Stepwise mutation of an antibody Fv against a CENP-V/GFA domain protein

The target was a CENP-V/GFA domain-containing protein from Alphaproteobacteria.

Target sequence: MHIDGACQCGKITYDAEVDPQDVAICHCTDCQRLTGTAYRVTVSAQRSRFHITSGEPKLYVKTADNGRRRLQFFCSDCGSPIYTTGEDEDAEQVGIRLGTVNQRQEL

Starting Fv, numbered sequentially along each chain: VH: EVQLVQSGGDLVQPGGSLRLSCAVSGFSISDRFMTWVRQAPGRGLEWVSLITLVGKLYYADSVKGRFTISRDNSKNTLYLQMNSLRVEDTAVYYCARMGLGRVPPGQIDYWGQGTLVTVSS VL: DIQMTQSPSALSASVGDRVTITCQASQDIKNYLNWYQQKPGKAPKLLIYDASRLQTGVPSRFSGGGSGTDFTFTISSLQPEDIATYYCHQTKSYRVTFGQGTKVELK

Predicted complex (target, then binder):
Amino acid sequence: MHIDGACQCGKITYDAEVDPQDVAICHCTDCQRLTGTAYRVTVSAQRSRFHITSGEPKLYVKTADNGRRRLQFFCSDCGSPIYTTGEDEDAEQVGIRLGTVNQRQEL
Amino acid sequence: EVQLVQSGGDLVQPGGSLRLSCAVSGFSISDRFMTWVRQAPGRGLEWVSLITLVGKLYYADSVKGRFTISRDNSKNTLYLQMNSLRVEDTAVYYCARMGLGRVPPGQIDYWGQGTLVTVSS
Amino acid sequence: DIQMTQSPSALSASVGDRVTITCQASQDIKNYLNWYQQKPGKAPKLLIYDASRLQTGVPSRFSGGGSGTDFTFTISSLQPEDIATYYCHQTKSYRVTFGQGTKVELK
């Protein structure tokens, strides 16, 4: 499934190919703090099928309880979260924050 | 405006040491993979070293143990410390920023102007 | 490490000719392949990223294709200002590597 998306202010845009069945929801307290809502929703894409098409996301590094680091990218102008990925070279997935996806109603 | 301004190139003797600097502006150095690439006279591009967003360090086998990549986020500056220099390390050294064509690491989208290191007795 | 082999190492062509350069990876690199142009005395310049995406400001006569291990770079109609050395570059691994370069000369 082809998607595109943008942050609230439009500075950052992207396109991707996603599997609509790969939507994840997290209710943990870290996700609540990171999103400012009761849960976090992401759709997965392969790294080779995800492309920033405009703008430059800002990085926040989160260390999970198991010591692994997640790279969290957001718009520095409007604060919209965009995507996350692992820190290792073999990380094959990115998690796209569903709220920025133009096709979010189809997911 | 993104700029990468290099300094520190010199003529050194074999076995000597040298530190290259790359001052960046227009972005925070901590927001990108940064890399060093060198080019011996009349030769092709050779990757030297890379620092990840979280500070993991990678080196080409030809320089591992002799060269150290580092960054100073407060000065927005990338460094390459070169020890135990050899004649075959003679090259123009480029610092470079890896871009956003996809998730990091990406393609190199900005290059410094290059600085010459000559290792000769 | 992933070896990148370019072919040919040099070529001569006339203004208006179609020029094709190939690049072969020693293992599957998906679409993590970039192309650079370097003129004498200058730093390299990005032309193509992610195998086929044209960098902003690059003329449309430049194109790229391929995936996996076999990639092509094409100049559809050679211009005098295209005389340069061209390099492919893989970013599948954090230990990034370049092809040996292809020198393009005017006939």
């Amino acid at each position: 499934m082809h998607i595109d998306g943008a942050c609230q202010c439009g500075k950052i845009t992207y396109d991707a190919e996603v599997d609509p069945q790969d939507v994840a929801i997290c209710h943990c307290t870290d996700c609540q703090r990171l999103t400012g809502t009761a849960y976090r929703v992401t759709v997965s894409a392969q790294r080779s099928r995800f492309h920033i098409t405009s703008g430059e996301p800002k990085l926040y590094v989160k260390t999970a309880d198991n010591g692994r680091r997640r790279l969290q990218f957001f718009c520095s102008d409007c604060g919209s979260p965009i995507y996350t990925t692992g820190e290792d070279e073999d990380a094959e997935q990115v998690g796209i924050r569903l709220g920025t996806v133009n096709q979010r109603q189809e997911l | 405006e993104v700029q990468l301004v290099q300094s520190g190139g010199d003529l050194v003797q074999p076995g000597g040491s040298l530190r290259l600097s790359c001052a960046v502006s227009g972005f925070s150095i901590s927001d990108r993979f940064m890399t060093w690439v060198r080019q011996a006279p009349g030769r092709g591009l050779e990757w030297v070293s890379l620092i990840t967003l979280v500070g993991k360090l990678y080196y080409a086998d030809s320089v591992k143990g002799r060269f150290t990549i580092s960054r100073d986020n407060s000065k927005n500056t990338l460094y390459l410390q070169m020890n135990s220099l050899r004649v075959e390390d003679t090259a123009v050294y480029y610092c470079a920023r890896m871009g956003l064509g996809r998730v990091p690491p990406g393609q190199i989208d900005y290059w410094g102007q290059g600085t010459l290191v000559t290792v000769s007795s | 490490d992933i070896q990148m082999t370019q072919s040919p190492s040099a070529l001569s062509a006339s203004v208006g000719d179609r020029v094709t350069i190939t690049c072969q990876a020693s293992q599957d690199i998906k679409n993590y392949l970039n192309w650079y142009q370097q003129k004498p005395g200058k730093a390299p310049k990005l032309l193509i990223y992610d195998a086929s995406r044209l960098q902003t400001g690059v003329p449309s006569r430049f194109s790229g294709g391929g995936s996996g291990t076999d990639f092509t770079f094409t100049i559809s109609s050679l211009q005098p200002e295209d005389i340069a050395t061209y390099y492919c570059h893989q970013t599948k691994s954090y230990r990034v590597t370049f092809g040996q370069g292809t020198k393009v000369e005017l006939k």

All structures and effects on binding described here were computed, not measured.

Step 1 changed N to S at position 31 and R to F at position 53 of VL. Binding-wise, the variant was predicted to be impaired relative to its parent, the starting Fv. The sites lay in CDR-L1 and CDR-L2, but neither design could be placed reliably on the target, so no contacts explained the result. Both mutations were dropped.

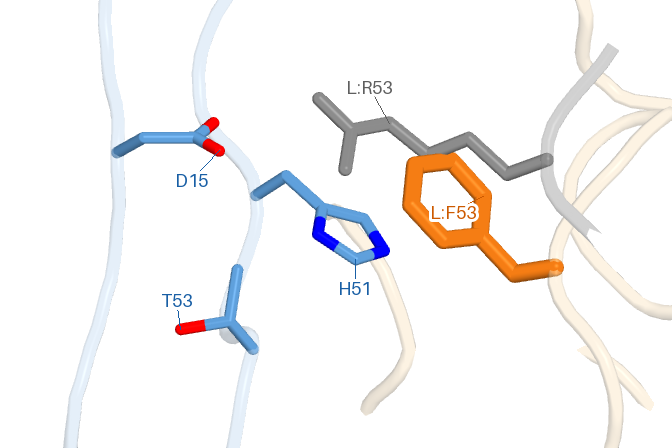
R to F at VL position 53, with the old side chain gray, the new one orange, and target D15, H51 and T53 blue. In every panel, a dashed line is a polar contact in that particular model; the discussion ignores those that don't recur across predictions.

Step 2, Y to Q at position 32 of VL, looked like a worse binder than the parent in the prediction. It replaced an aromatic ring in CDR-L1 with a flexible amide, but without a settled binding mode the cause was unclear. The tyrosine stayed.

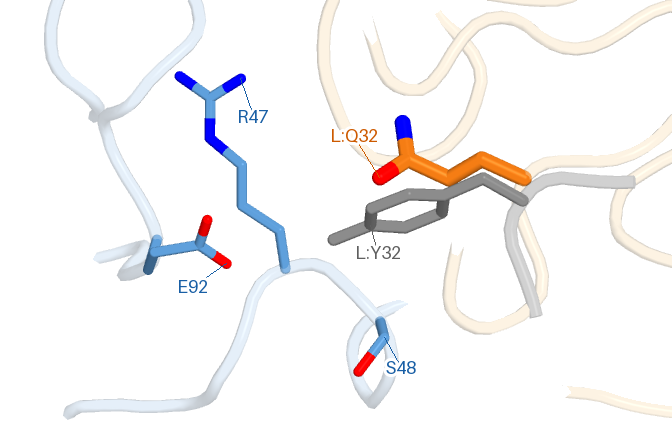
Y to Q at VL position 32, with target R47, S48 and E92.

Step 3 made R to T at position 53 of VL, and predicted affinity decreased against the parent. A long cation became a short neutral side chain, again with no dependable complex to interpret. The starting Fv remained the parent.

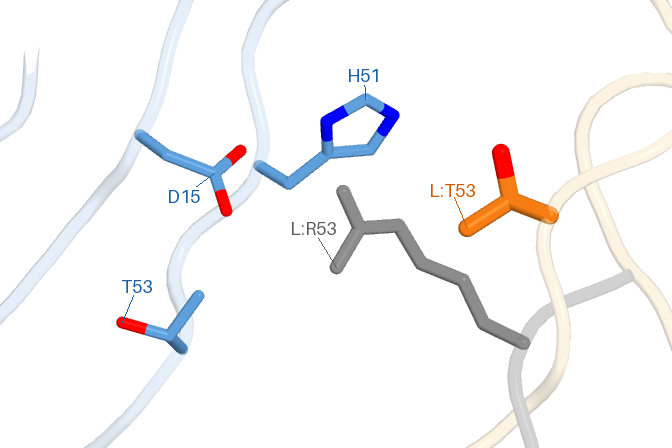
R to T at VL position 53, with target D15, H51 and T53.

Step 4 was L to P at position 53 of VH, and predicted binding improved. Where the parent had no defined placement, the variant settled on the target with this CDR-H2 proline against target L59. Proline offers a compact nonpolar ring and restricts the backbone, so it may have shaped the loop to suit that hydrophobic spot. This became the parent.

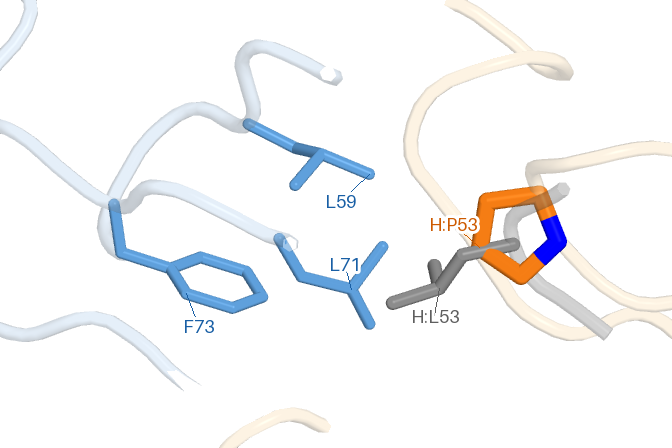
L to P at VH position 53, with target L59, L71 and F73.

Step 5, S to V at position 93 of VL, was modelled as neither a better nor a worse binder than the parent. Both side chains only grazed target E89 from CDR-L3, so valine's extra nonpolar surface found little use. Neighboring VL Y94 lost its packing against target D88 and its hydrogen bond to that residue's backbone, at no evident cost. The mutation was not kept.

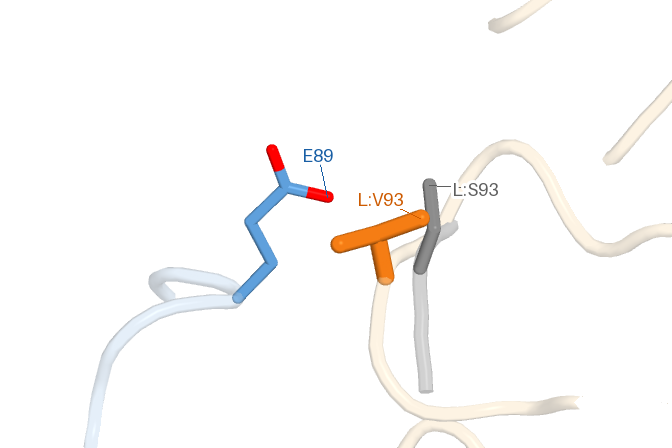
S to V at VL position 93, with target E89.

In step 6, following G to N at position 101 of VH, predicted affinity increased greatly over the parent. The CDR-H3 glycine had made a backbone-to-backbone hydrogen bond with target I52, whereas asparagine lay against target E56. VH L100 gained packing and a backbone hydrogen bond to E56, and VH P104 reached target L71. Meanwhile VH D31 lost its salt bridge to target K58 and its packing with L59, and VH R97 lost its bridge to target E56. A better-seated CDR-H3 apparently outweighed those losses, and the mutation was carried forward.

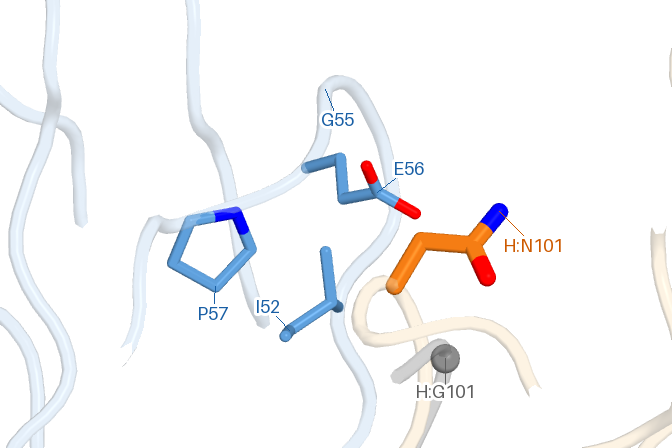
G to N at VH position 101, with target I52, G55, E56 and P57.

Step 7 combined P to G at position 53 of VH with Y to I at position 49 of VL. Predicted binding was severely impaired. The proline had rested on target L59 and the framework tyrosine had brushed target I52, but the variant no longer docked convincingly. Glycine may have loosened CDR-H2, although the two effects could not be separated. Both were discarded.

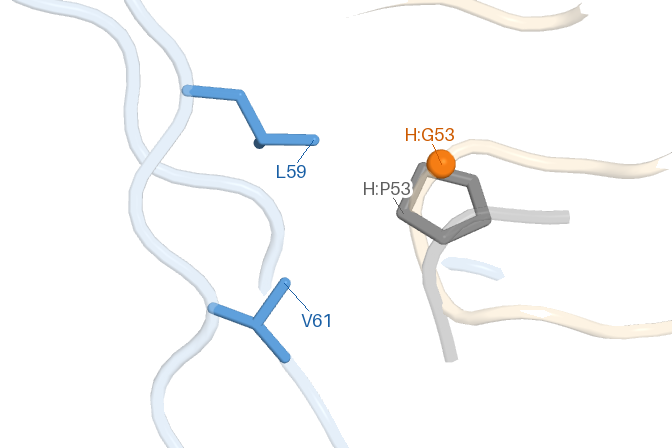
P to G at VH position 53, with target L59 and V61.

Step 8 changed F to S at position 27 and D to N at position 31 of VH, and the modelled variant looked like a better binder than the parent. In CDR-H1, position 27 had no consistent target contact either way. VH D31 had only skimmed target K58 and L59, while N31 packed against L59, and VH R97 regained its salt bridge to target E56. A neutral amide plausibly sat beside leucine more easily than a carboxylate did, but neither mutation was tested alone. Both joined the parent.

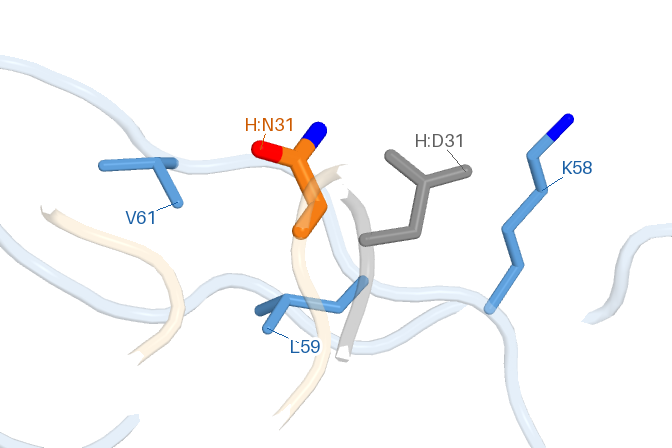
D to N at VH position 31, with target K58, L59 and V61.

Step 9 made P to D at position 53 of VH, and computed affinity fell far below the parent's. Aspartate still contacted target L59, but probably paid for putting a charge on a nonpolar surface and removing the ring. CDR-H3 also shifted. VH N101 gained a backbone hydrogen bond with target I52, and VH V103 gained one to target R47 plus packing with Y83. The hydrogen bond from VH L100 to target E56 disappeared, as did packing of VH N101 on target E56 and VH P104 on target L71. Proline stayed.

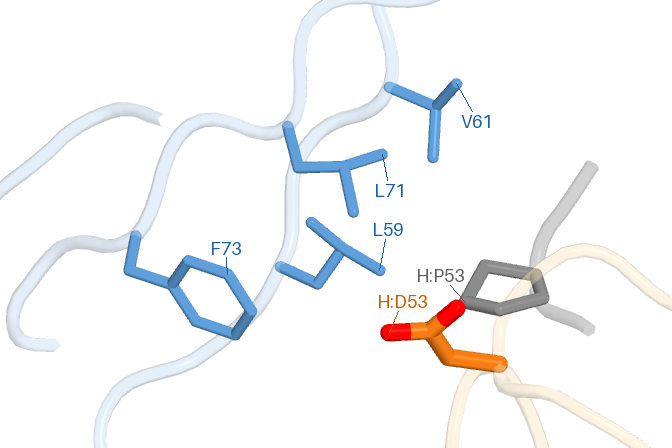
P to D at VH position 53, with target L59, V61, L71 and F73.

Step 10 was G to E at position 99 of VH, and predicted binding was strongly impaired. The CDR-H3 glycine had made only glancing contact with target E56, and glutamate put a second negative charge beside it. Repulsion likely displaced the loop: VH L100 lost its hydrogen bond to E56, VH N101 moved from E56 to target I52, and VH V103 left target F50. New backbone hydrogen bonds from VH N101 and R102 to target Y83 did not compensate, and the mutation was dropped.

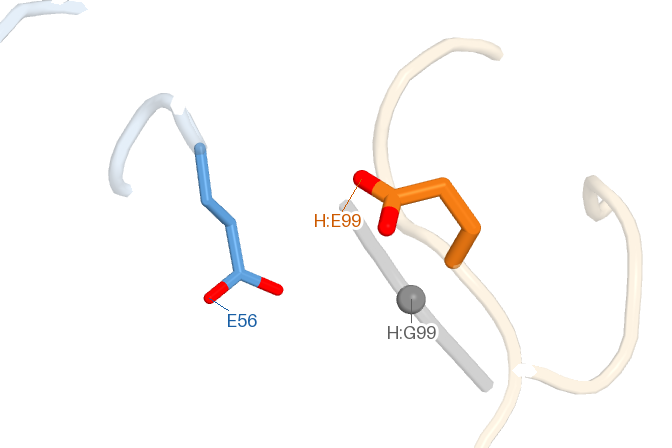
G to E at VH position 99, with target E56.

Step 11, Y to S at position 58 and P to V at position 104 of VH, looked like a far worse binder than the parent in the prediction. VH P104 in CDR-H3 had nestled against target R47, L71, F73 and T85, with a backbone hydrogen bond to R47. Valine merely grazed R47. In CDR-H2, serine lost the tyrosine's faint contact with target E89, and VL Y94 also came off target D88. The contacts suggested that losing proline mattered more, though no variant isolated it. Neither mutation was kept.

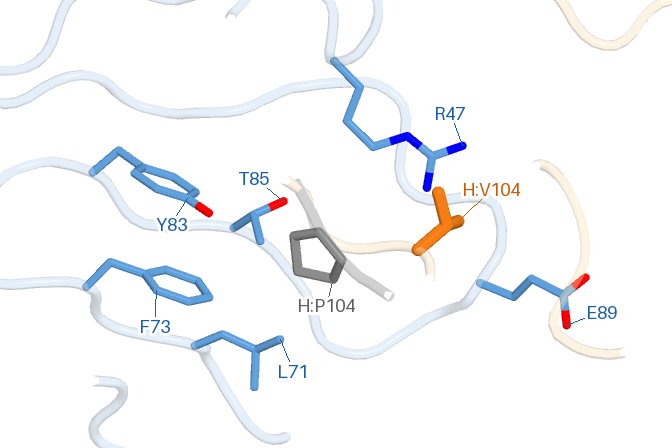
P to V at VH position 104, with target R47, L71, F73, Y83, T85 and E89.

In step 12, after N to D at position 31 of VL, predicted affinity increased over the parent. The CDR-L1 asparagine had leaned on target S48 and hydrogen-bonded to its backbone. Aspartate instead bonded to target H51, whose imidazole can be a good donor to a carboxylate. VH N101 moved from target E56 to I52, VH V103 traded target F50 for L71 and F73, and VH P104 lost its hydrogen bond to target R47. The gain could have come from the new bond, the repacking or both. This became the parent.

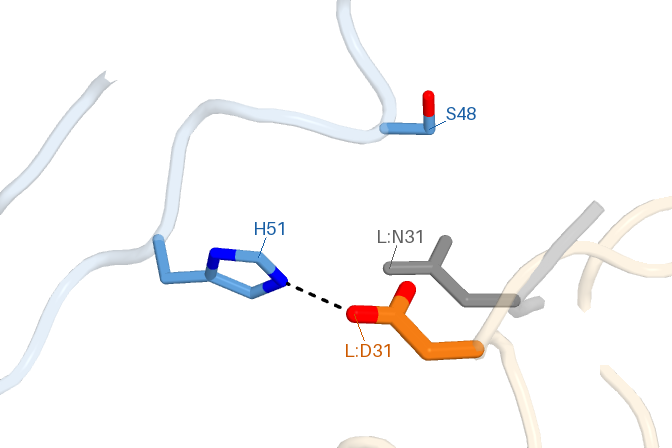
N to D at VL position 31, with target S48 and H51.

Step 13 paired V to T at position 54 of VH with R to N at position 53 of VL. Binding-wise, the prediction was essentially unchanged. Threonine, similar in shape to valine, preserved the CDR-H2 packing against target V61, R69 and E87, adding a hydrogen bond to E87 and one from its backbone to R69. The VL asparagine gave up arginine's salt bridge to target D15 and its contact with H51. The effects may have cancelled, or both may have been small. The parent was retained.

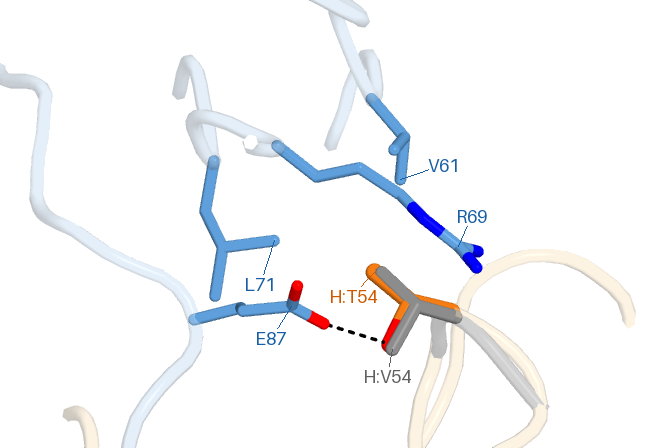
V to T at VH position 54, with target V61, R69, L71 and E87.

Step 14, P to I at position 53 of VH, was modelled as a much worse binder than the parent. Isoleucine kept the contact with target L59 and added L71, yet VH L100 lost target L59, VL S93 lost its hydrogen bond to target E89, and VL Y94 lost its packing with target D88. Since leucine had also fared worse here, proline's compact shape and backbone restraint seemed more important than hydrophobicity alone. The mutation was rejected.

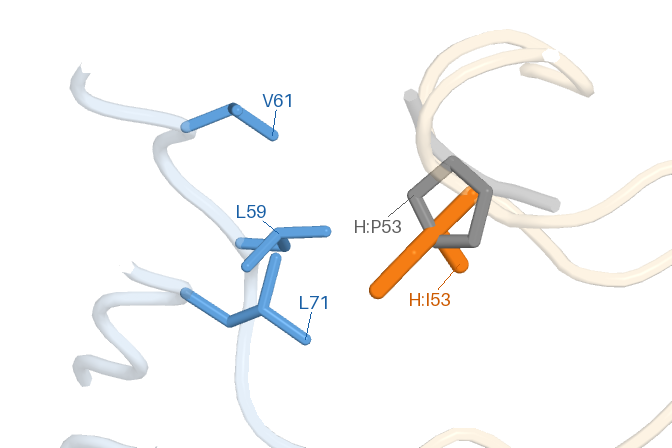
P to I at VH position 53, with target L59, V61 and L71.

Step 15 made R to K at position 53 of VL, and predicted affinity stayed near the parent's. Lysine kept the charge but lost the salt bridge to target D15 and only brushed H51 and I52, suggesting that the bridge was dispensable in this background. Arginine stayed.

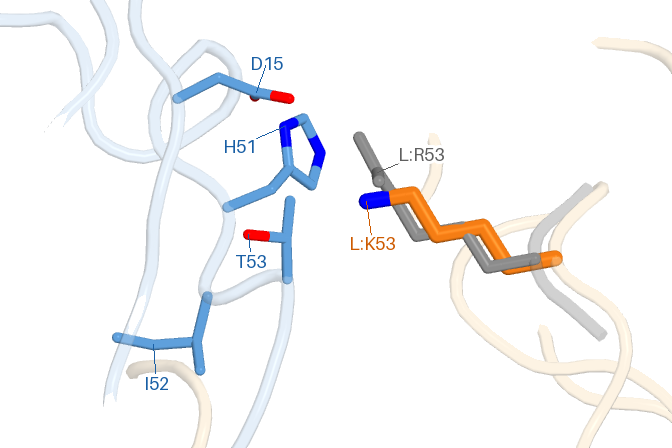
R to K at VL position 53, with target D15, H51, I52 and T53.

The best design came from step 12 and was predicted to bind far better than the start. In VH it carried F to S at position 27, D to N at 31, L to P at 53 and G to N at 101, and in VL it carried N to D at 31.

Final sequence: VH: EVQLVQSGGDLVQPGGSLRLSCAVSGSSISNRFMTWVRQAPGRGLEWVSLITPVGKLYYADSVKGRFTISRDNSKNTLYLQMNSLRVEDTAVYYCARMGLNRVPPGQIDYWGQGTLVTVSS VL: DIQMTQSPSALSASVGDRVTITCQASQDIKDYLNWYQQKPGKAPKLLIYDASRLQTGVPSRFSGGGSGTDFTFTISSLQPEDIATYYCHQTKSYRVTFGQGTKVELK

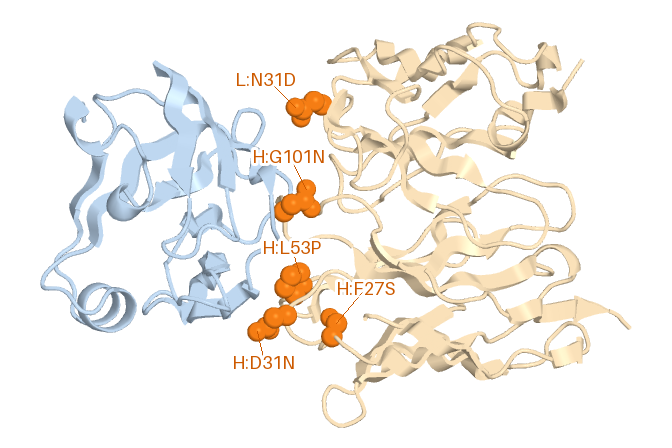
The whole final complex, with the target pale blue, the binder pale orange and side chains differing from the start as orange spheres.

Overall, the predictions favored nonpolar side chains over the target's L59, V61, L71 and F73 surface, supplied by VH P53, V54, L100 and V103, with VH P104 alongside on target R47. They also favored asparagine at VH 101 and, together with serine at VH 27, at VH 31. Target E56 was met by VH R32 and R97 and by the VH L100 backbone, whose hydrogen bond appeared with one large gain and vanished in two large losses. Further polar contacts joined VL D31 to target H51, and VH K56, VL S93 and VL Y94 to the target's acidic E87 to E89 loop. Arginine beat threonine at VL 53 early on, and lysine was tolerated later.

The changes to avoid, by these predictions, were an acid at VH 99 next to target E56, any of the tested alternatives to proline at VH 53, and probably the loss of proline at VH 104.